The target is rubrerythrin from a Latescibacteria bacterium, possibly a single domain of the full protein. Its site is a mostly helical surface, where exposed hydrophobic side chains lie among lysines and other polar groups.

Target sequence: MPINFSADEVFEMGMDIERNGEAYYRKAAELSKDAKIKSVFADLMQQEGIHYGIFKSLRDKLPPRATLPTVADPDSEEYLYLDALVKSRLFTNVREAEAVAAKVGSAEEALRAALVFEKDTVLFFQTMKSMTDERLGKSEIDRLIEEEYRHIVRISNLIKELGG

Starting binder, a 70-residue minibinder: RKMTPEELMKYPPFQELKDELKAILDGDDEDLPERLEKAFDRFKEAMAANPDLKKYLPQAIFYIFRAIGQ

Co-folded model of the target and the binder:
Amino acid sequence: MPINFSADEVFEMGMDIERNGEAYYRKAAELSKDAKIKSVFADLMQQEGIHYGIFKSLRDKLPPRATLPTVADPDSEEYLYLDALVKSRLFTNVREAEAVAAKVGSAEEALRAALVFEKDTVLFFQTMKSMTDERLGKSEIDRLIEEEYRHIVRISNLIKELGG
Amino acid sequence: RKMTPEELMKYPPFQELKDELKAILDGDDEDLPERLEKAFDRFKEAMAANPDLKKYLPQAIFYIFRAIGQ
Repeated sequence: MPINFSADEVFEMGMDIERNGEAYYRKAAELSKDAKIKSVFADLMQQEGIHYGIFKSLRDKLPPRATLPTVADPDSEEYLYLDALVKSRLFTNVREAEAVAAKVGSAEEALRAALVFEKDTVLFFQTMKSMTDERLGKSEIDRLIEEEYRHIVRISNLIKELGG
Repeated sequence: RKMTPEELMKYPPFQELKDELKAILDGDDEDLPERLEKAFDRFKEAMAANPDLKKYLPQAIFYIFRAIGQ
């Protein structure tokens, strides 16, 4: 049973997720002492910025009608659902993402926190894809899911290298 | 009518989704997007068989996602 979301609301949430991820990686790169790990975080930071731009482009191309909130129900189930997803697991703002990066005490802790964030991002995008209308730029969402999954693989391999 | 997390998880579609997502996220990451997609496919089938549960969907998803993170 699909849930209809405003494409504007979904893309705005995607932009927030990517902006918060970029802030996490920027702070993690700043604080990293290992040159290889610092370089990986800087690269991931740049990729999150590119993903932000993809969502912004998708949002900017929406027709004016698609930017209206769901009006038929002032307590829209679709909006409440997306809002609950974001608030339950993902960083809600840049400041929270930076605070998490500042609390990690080692490269491994930083990578493991990133891994949790990346898995949450894949979960959110997959939820959007599975539970929403196909009109939400499904091929672009598929590409973003694949790219975030590549982050998970890369981070996992780095964690293995640290243990190994 | 507002339900507690415990009341919501008595409904099999919600409990099953929670258990599946937690197992997927706690396990190895091989084919993670595909495994998540299949979990949601099963959930959608279960919800179609239980249409009266739709009104609880936002509350249930909120509690499920919080539970699998903590």

The structures and all effects on binding are computed predictions, not measurements. Each mutant is made from, and compared with, the best design so far, called the reference.

At the start, binder helix 3 lays Leu36 and Phe40 across the target stretch from Val122 to Met131. The preceding loop meets target Lys119 and Tyr149, while helix 4 covers target Tyr81, Ala84 and Leu85.

The first mutant has serine in place of Glu37, valine in place of Ile61 and leucine in place of Ile68. Predicted affinity decreases. On helix 3, Glu37 forms a salt bridge with target Lys129 and rests on Gln126, whereas the short, neutral serine only grazes Gln126. Val61 still meets target Tyr81 and Leu68 gains target Arg89, so the missing salt bridge is a plausible cost, though binder Lys54 also leaves target Met1.

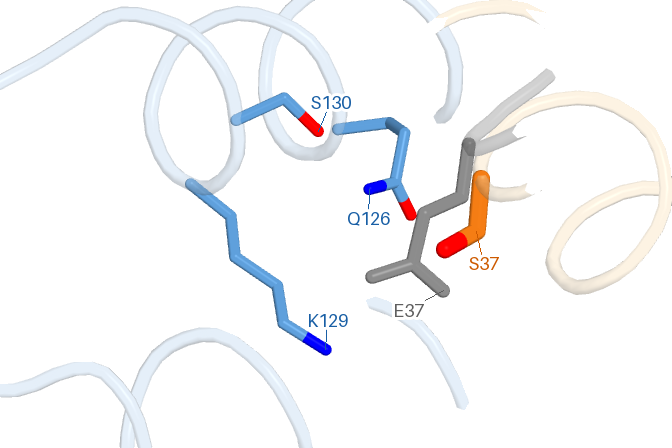
Serine in place of Glu37 near target Gln126 and Lys129, with the old side chain gray, the new one orange and target residues blue. These views use one predicted model apiece and draw its polar contacts as dashes; the discussion ignores those that don't recur across predictions.

With glutamate in place of Leu32, asparagine in place of Phe40 and leucine in place of Ile61, predicted binding is weaker. The Phe40 ring spans target Leu123, Thr127, Ser130 and Met131. Asparagine instead hydrogen bonds to target Tyr81 and Thr127, the binder shifts, and its Lys44 lets go of Ser130 and Met131. Glu32 and Leu61 both touch more of the target than their predecessors, but these gains apparently cannot replace a buried aromatic ring.

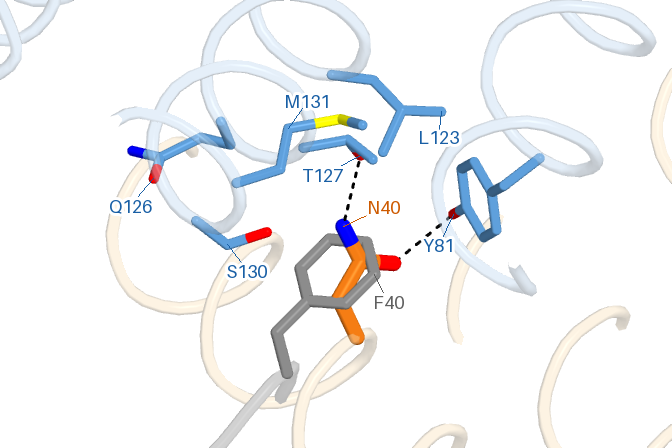
Asparagine in place of Phe40, among target Tyr81, Leu123, Thr127 and Met131.

Leucine in place of Phe43, isoleucine in place of Phe65 and isoleucine in place of Arg66 are together predicted to weaken binding greatly. Leu43 no longer reaches target Met131, and in the shifted pose neither do binder Phe40 and Lys44. On helix 4, Ile65 keeps target Leu85 but trades Leu123 for Tyr81, and Ile66 merely brushes Ala84. Uncovering the hydrophobic Met131 may account for part of the loss.

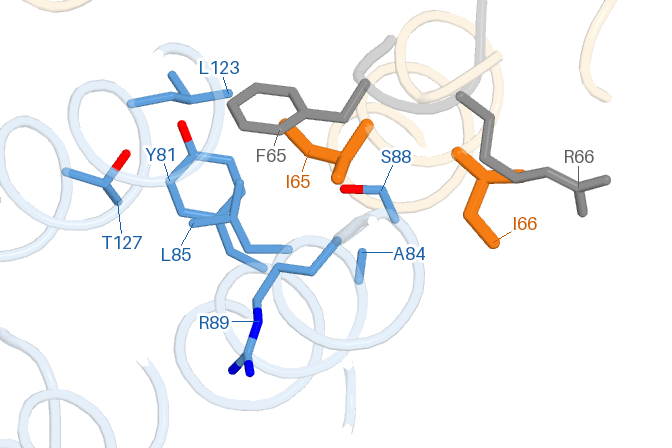
Isoleucines in place of Phe65 and Arg66, with target Tyr81, Ala84, Leu85 and Leu123.

The next mutant carries tyrosine in place of Pro33, serine in place of Glu37 and phenylalanine in place of Ile61. It is far inferior by the score. No reliable pose emerges, so only the old contacts offer clues. Pro33 fits against target Ile145 and Tyr149, and Ile61 against target Tyr81. Larger rings may crowd both places, while serine cannot keep the salt bridge.

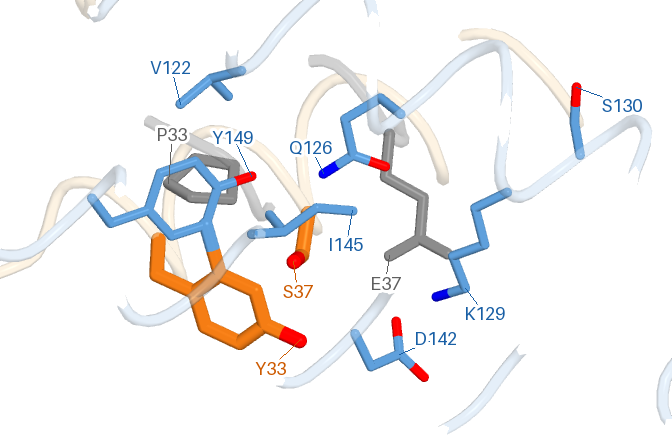
Tyrosine in place of Pro33 and serine in place of Glu37, near target Lys129, Ile145 and Tyr149.

For valine in place of Leu21, tyrosine in place of Glu37 and tryptophan in place of Ile61, predicted affinity decreases sharply. The binder's placement is again uncertain. The mutations shorten a helix 2 side chain that touches target Leu123, remove the charge facing target Lys129 and add bulk beside target Tyr81. Any of these could contribute.

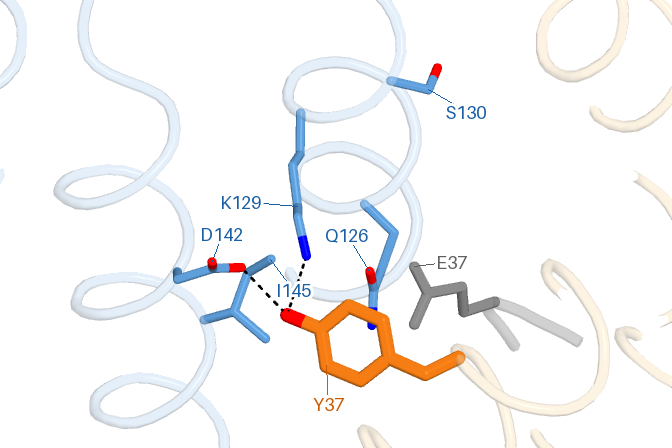
Tyrosine in place of Glu37, with target Gln126, Lys129 and Ile145.

Tryptophan in place of Glu30, tryptophan in place of Leu36 and alanine in place of Ile61 give much weaker predicted binding. There is no dependable complex to inspect. In the reference, Glu30 hardly meets the target, but Leu36 nestles among target Val122, Leu123 and Gln126, where an indole may not fit. Alanine also offers little surface to target Tyr81.

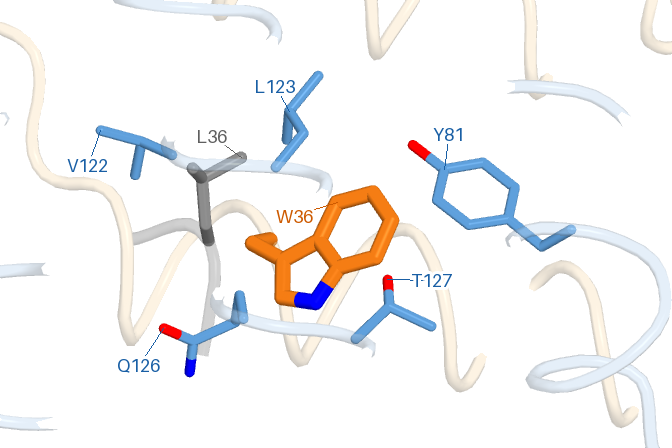
Tryptophan in place of Leu36, beside target Val122, Leu123 and Gln126.

A mutant with tyrosine in place of Asp29, serine in place of Leu36 and tyrosine in place of Glu37 is markedly inferior by the score. Its new contacts cannot be assigned with confidence. It lacks the carboxylates that pair with target Lys119 and Lys129, and serine would probably leave target Val122 and Leu123 poorly covered. The starting design is still the reference.

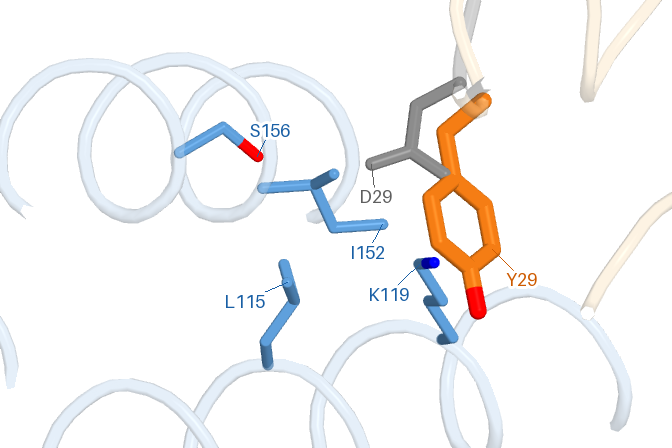
Tyrosine in place of Asp29, overlaid on the earlier pose near target Lys119, Ile152 and Ser156.

With arginine in place of Lys2, isoleucine in place of Asp29 and valine in place of Leu57, predicted affinity increases. In the loop, Ile29 gives up the salt bridge to target Lys119 and the hydrogen bond to Ser156. It keeps the backbone hydrogen bond to target Tyr149 and lies against Val153 as well as Ile152. Binder Leu32 and Pro33 gain target Val122, while Leu21 loses target Leu123. Neither Arg2 nor Val57 makes a lasting contact, so better hydrophobic packing around the loop is the likeliest explanation, although no mutation is tested alone. All three are carried forward in the new reference.

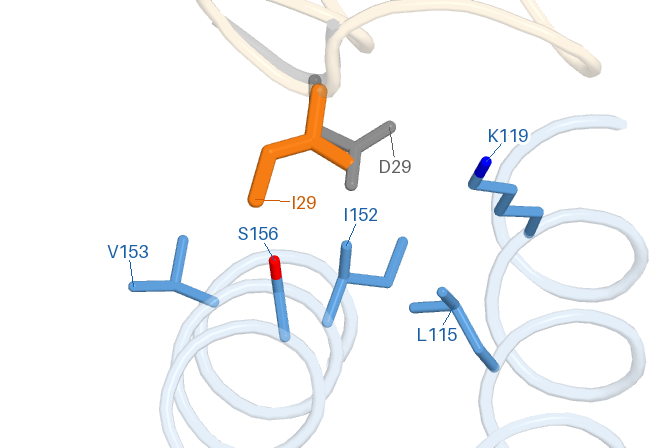
Isoleucine in place of Asp29, with target Lys119, Ile152, Val153 and Ser156.

Glutamine in place of Leu36, alanine in place of Glu37 and leucine in place of Phe40 are predicted to weaken binding severely. Gln36 retains only target Leu123, Ala37 has no stable partner, and Leu40 exchanges the ring's broad footprint for target Tyr81. Binder Phe43 and Lys44 move from target Met131 to Glu77 and Glu78, respectively. Helix 3 seems to depend on side-chain shape as well as hydrophobicity.

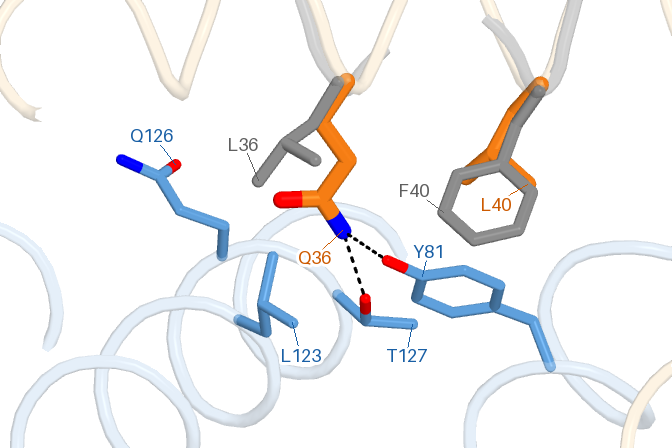
Glutamine in place of Leu36 and leucine in place of Phe40 near target Tyr81 and Leu123, with the old binder overlaid on the new pose.

Next come glutamine in place of Arg2, threonine in place of Leu25 and valine in place of Ile61. Predicted binding is weaker. Position 2 stays off the target. On helix 2, Thr25 loses the backbone hydrogen bond to target Lys119, and on helix 4, Val61 falls short of target Tyr81. The smaller side chains appear to loosen both helices' hold, even though Phe65 picks up target Thr127.

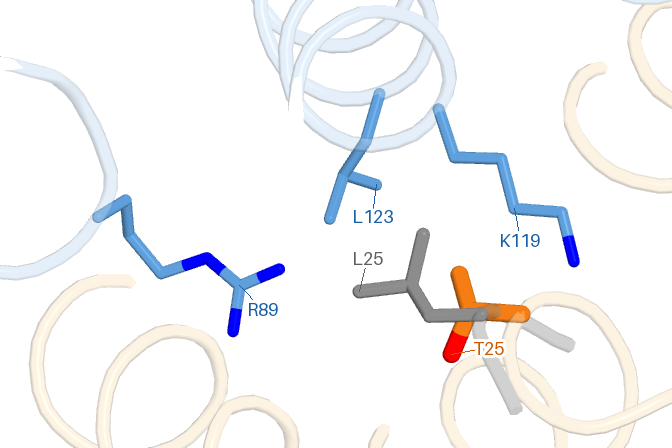
Threonine in place of Leu25, near target Lys119 and Leu123.

Aspartate in place of Ile29, methionine in place of Leu32 and aspartate in place of Glu37 make a mutant that is inferior by the score. Asp29 recovers its polar contacts but loses target Val153. Met32 keeps target Val122 and Tyr149, yet binder Pro33 and Leu36 both leave Val122. Asp37 hydrogen bonds to target Gln126 without bridging to Lys129, which suggests that this salt bridge needs glutamate's length as well as its charge.

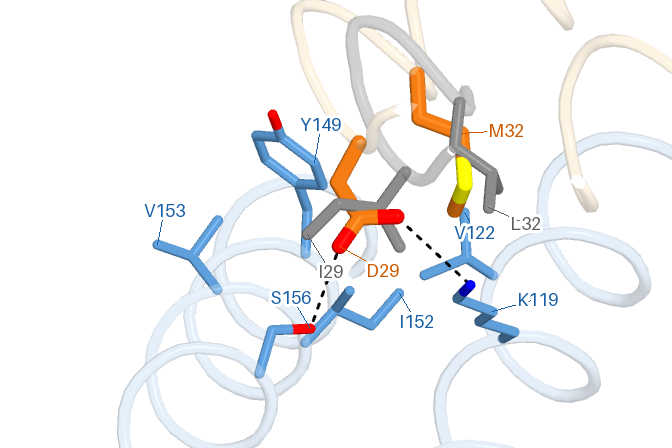
Aspartate in place of Ile29 and methionine in place of Leu32, with target Lys119, Val122, Tyr149 and Val153.

With valine in place of Arg2, isoleucine in place of Asp31 and tyrosine in place of Phe62, predicted affinity decreases steeply. No trustworthy pose is found. Asp31 makes a backbone hydrogen bond to target Tyr149, and a branched hydrophobic residue might reshape that loop. Phe62 rests on target Ala84, whose methyl group offers nothing to an added hydroxyl. Both explanations are tentative.

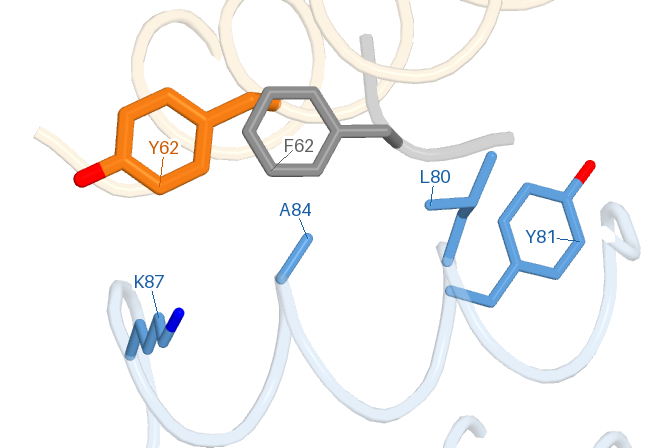
Tyrosine in place of Phe62, beside target Leu80, Tyr81, Ala84 and Lys87.

On helix 4, isoleucine in place of Pro58, leucine in place of Phe62 and methionine in place of Phe65 are predicted to weaken binding substantially. Ile58 adds target Leu80, Tyr81 and Met131 to the proline's contact with Glu77. Leu62 stays on target Ala84, and Met65 keeps target Leu123 but swaps Leu85 for Asp120. The binder shifts, so that Leu25 loses its backbone hydrogen bond to target Lys119 and Ile29 parts from target Tyr149 and Ile152. These losses around the loop may outweigh the new packing.

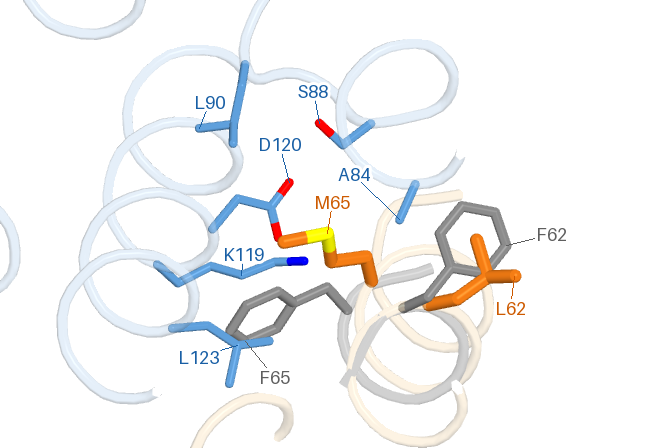
Methionine in place of Phe65 and leucine in place of Phe62 near target Ala84, Asp120 and Leu123, with the old binder overlaid on the new pose.

Lysine in place of Ile29, lysine in place of Pro58 and threonine in place of Arg66 yield far weaker predicted binding. Lys29 preserves the isoleucine's contacts but brings a positive charge close to target Lys160. Lys58 loses the proline's contact with target Glu77, and position 66 skims target Ser88 as before. Charge repulsion and the loss of a rigid proline in helix 4 are both plausible causes.

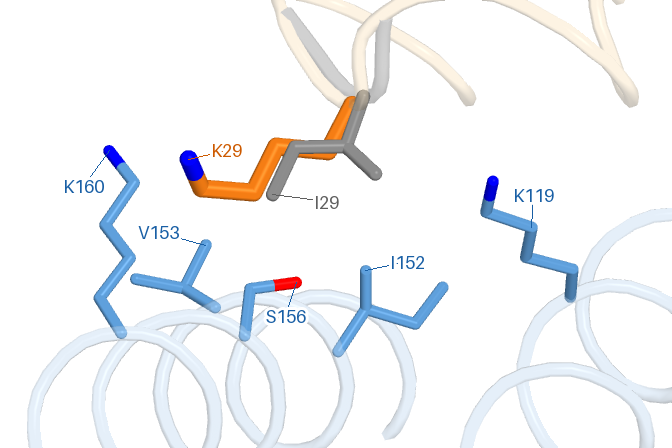
Lysine in place of Ile29, near target Ile152, Val153, Ser156 and Lys160.

Another mutant combines isoleucine in place of Leu32, glutamine in place of Glu37 and aspartate in place of Gly69. It is greatly inferior by the score. The binder docks differently: Ile32 leaves target Lys119, Val122 and Tyr149, Gln37 hydrogen bonds to target Arg150, and Asp69 pairs with Lys119. Removing an acid from helix 3 and adding one to helix 4 may encourage this other arrangement.

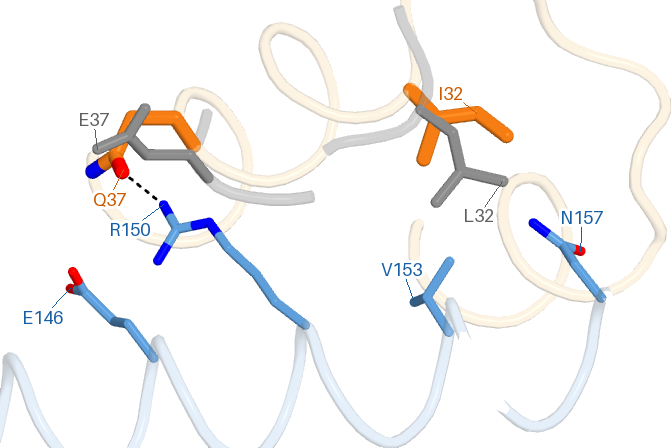
Isoleucine in place of Leu32 and glutamine in place of Glu37 near target Arg150, Val153 and Asn157, with the old binder overlaid on the new pose.

Valine in place of Lys54, leucine in place of Ile61 and histidine in place of Phe65 are predicted to strengthen binding. All lie on helix 4, and the pose shifts. Val54 finds target Pro2, where lysine has no stable contact. Leu61 moves from target Tyr81 to Met131, and His65 keeps target Leu123 while exchanging Leu85 for Phe124. Binder Leu21 and Leu25 close onto target Leu123 and binder Gln59 onto target Tyr81, although Leu32 and Pro33 lose target Val122. Leu61 also appears in an earlier, inferior mutant, so the gain may reflect the combined repacking. This mutant becomes the reference.

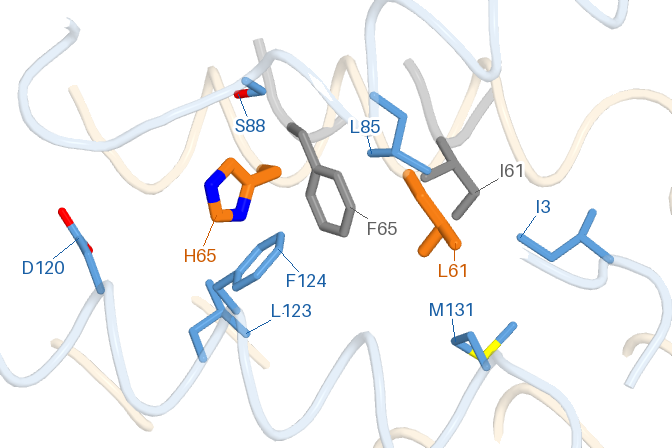
Histidine in place of Phe65 and leucine in place of Ile61, with target Leu85, Leu123, Phe124 and Met131.

With serine in place of Glu37, aspartate in place of Phe40 and leucine in place of Val57, predicted affinity decreases greatly. The binder has no well-defined placement. Serine removes the partner of target Lys129, and aspartate would put a charge where the ring covers target Leu123 and Met131. These seem likelier causes than Leu57, which restores the starting residue at a position now touching target Pro2.

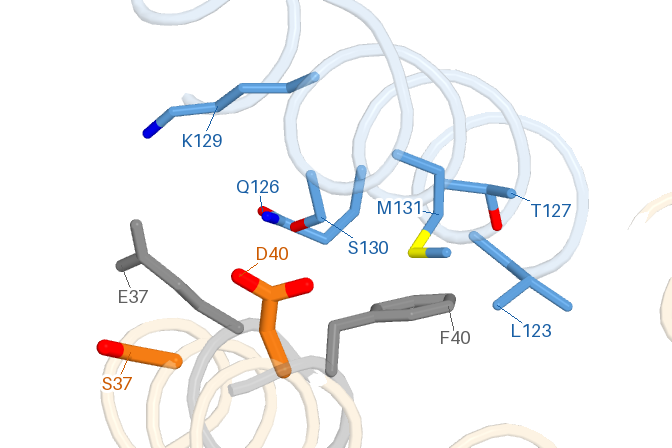
Aspartate in place of Phe40 and serine in place of Glu37, overlaid on the earlier pose near target Leu123, Lys129 and Met131.

The best design overall carries Arg2, Ile29, Val54, Val57, Leu61 and His65. It is superior to the start by the score, and its interface is predicted with confidence. In this complex, Arg2 also hydrogen bonds to target Tyr81.

Final sequence: RRMTPEELMKYPPFQELKDELKAILDGDIEDLPERLEKAFDRFKEAMAANPDLVKYVPQALFYIHRAIGQ

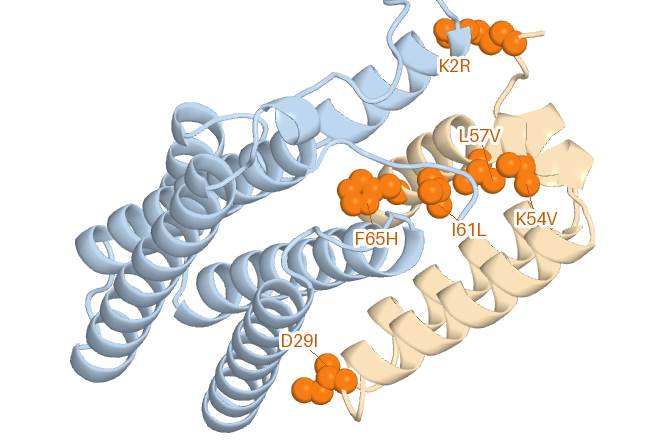
The whole final complex, with the target pale blue, the binder pale orange and the side chains that differ from the start as orange spheres.

The predictions favor a binder anchored by helix 3, with leucine at 36 on target Val122 and Leu123, phenylalanine at 40 reaching from Leu123 to Met131, and binder Phe43 and Lys44 covering Met131. Glutamate at 37 supplies the charge and reach for target Lys129. Every mutant that replaces it fares worse, though always alongside other mutations. Around the loop, the predictions favor isoleucine at 29 against target Ile152 and Val153, with Asp31, Leu32 and Pro33 holding target Tyr149. Leucines at 21 and 25 add cover for target Leu123.

On helix 4, the favored combination is valines at 54 and 57 by target Pro2, proline at 58, leucine at 61, phenylalanine at 62 over target Ala84, and histidine at 65 against target Leu123 and Phe124. Because the mutations come in groups, the cautions are inferences. The predictions disfavor small or polar residues at 36 and 40, bulky aromatics at 33, 36 and 61, shorter side chains at 61, and a positive charge at 29 beside target Lys160.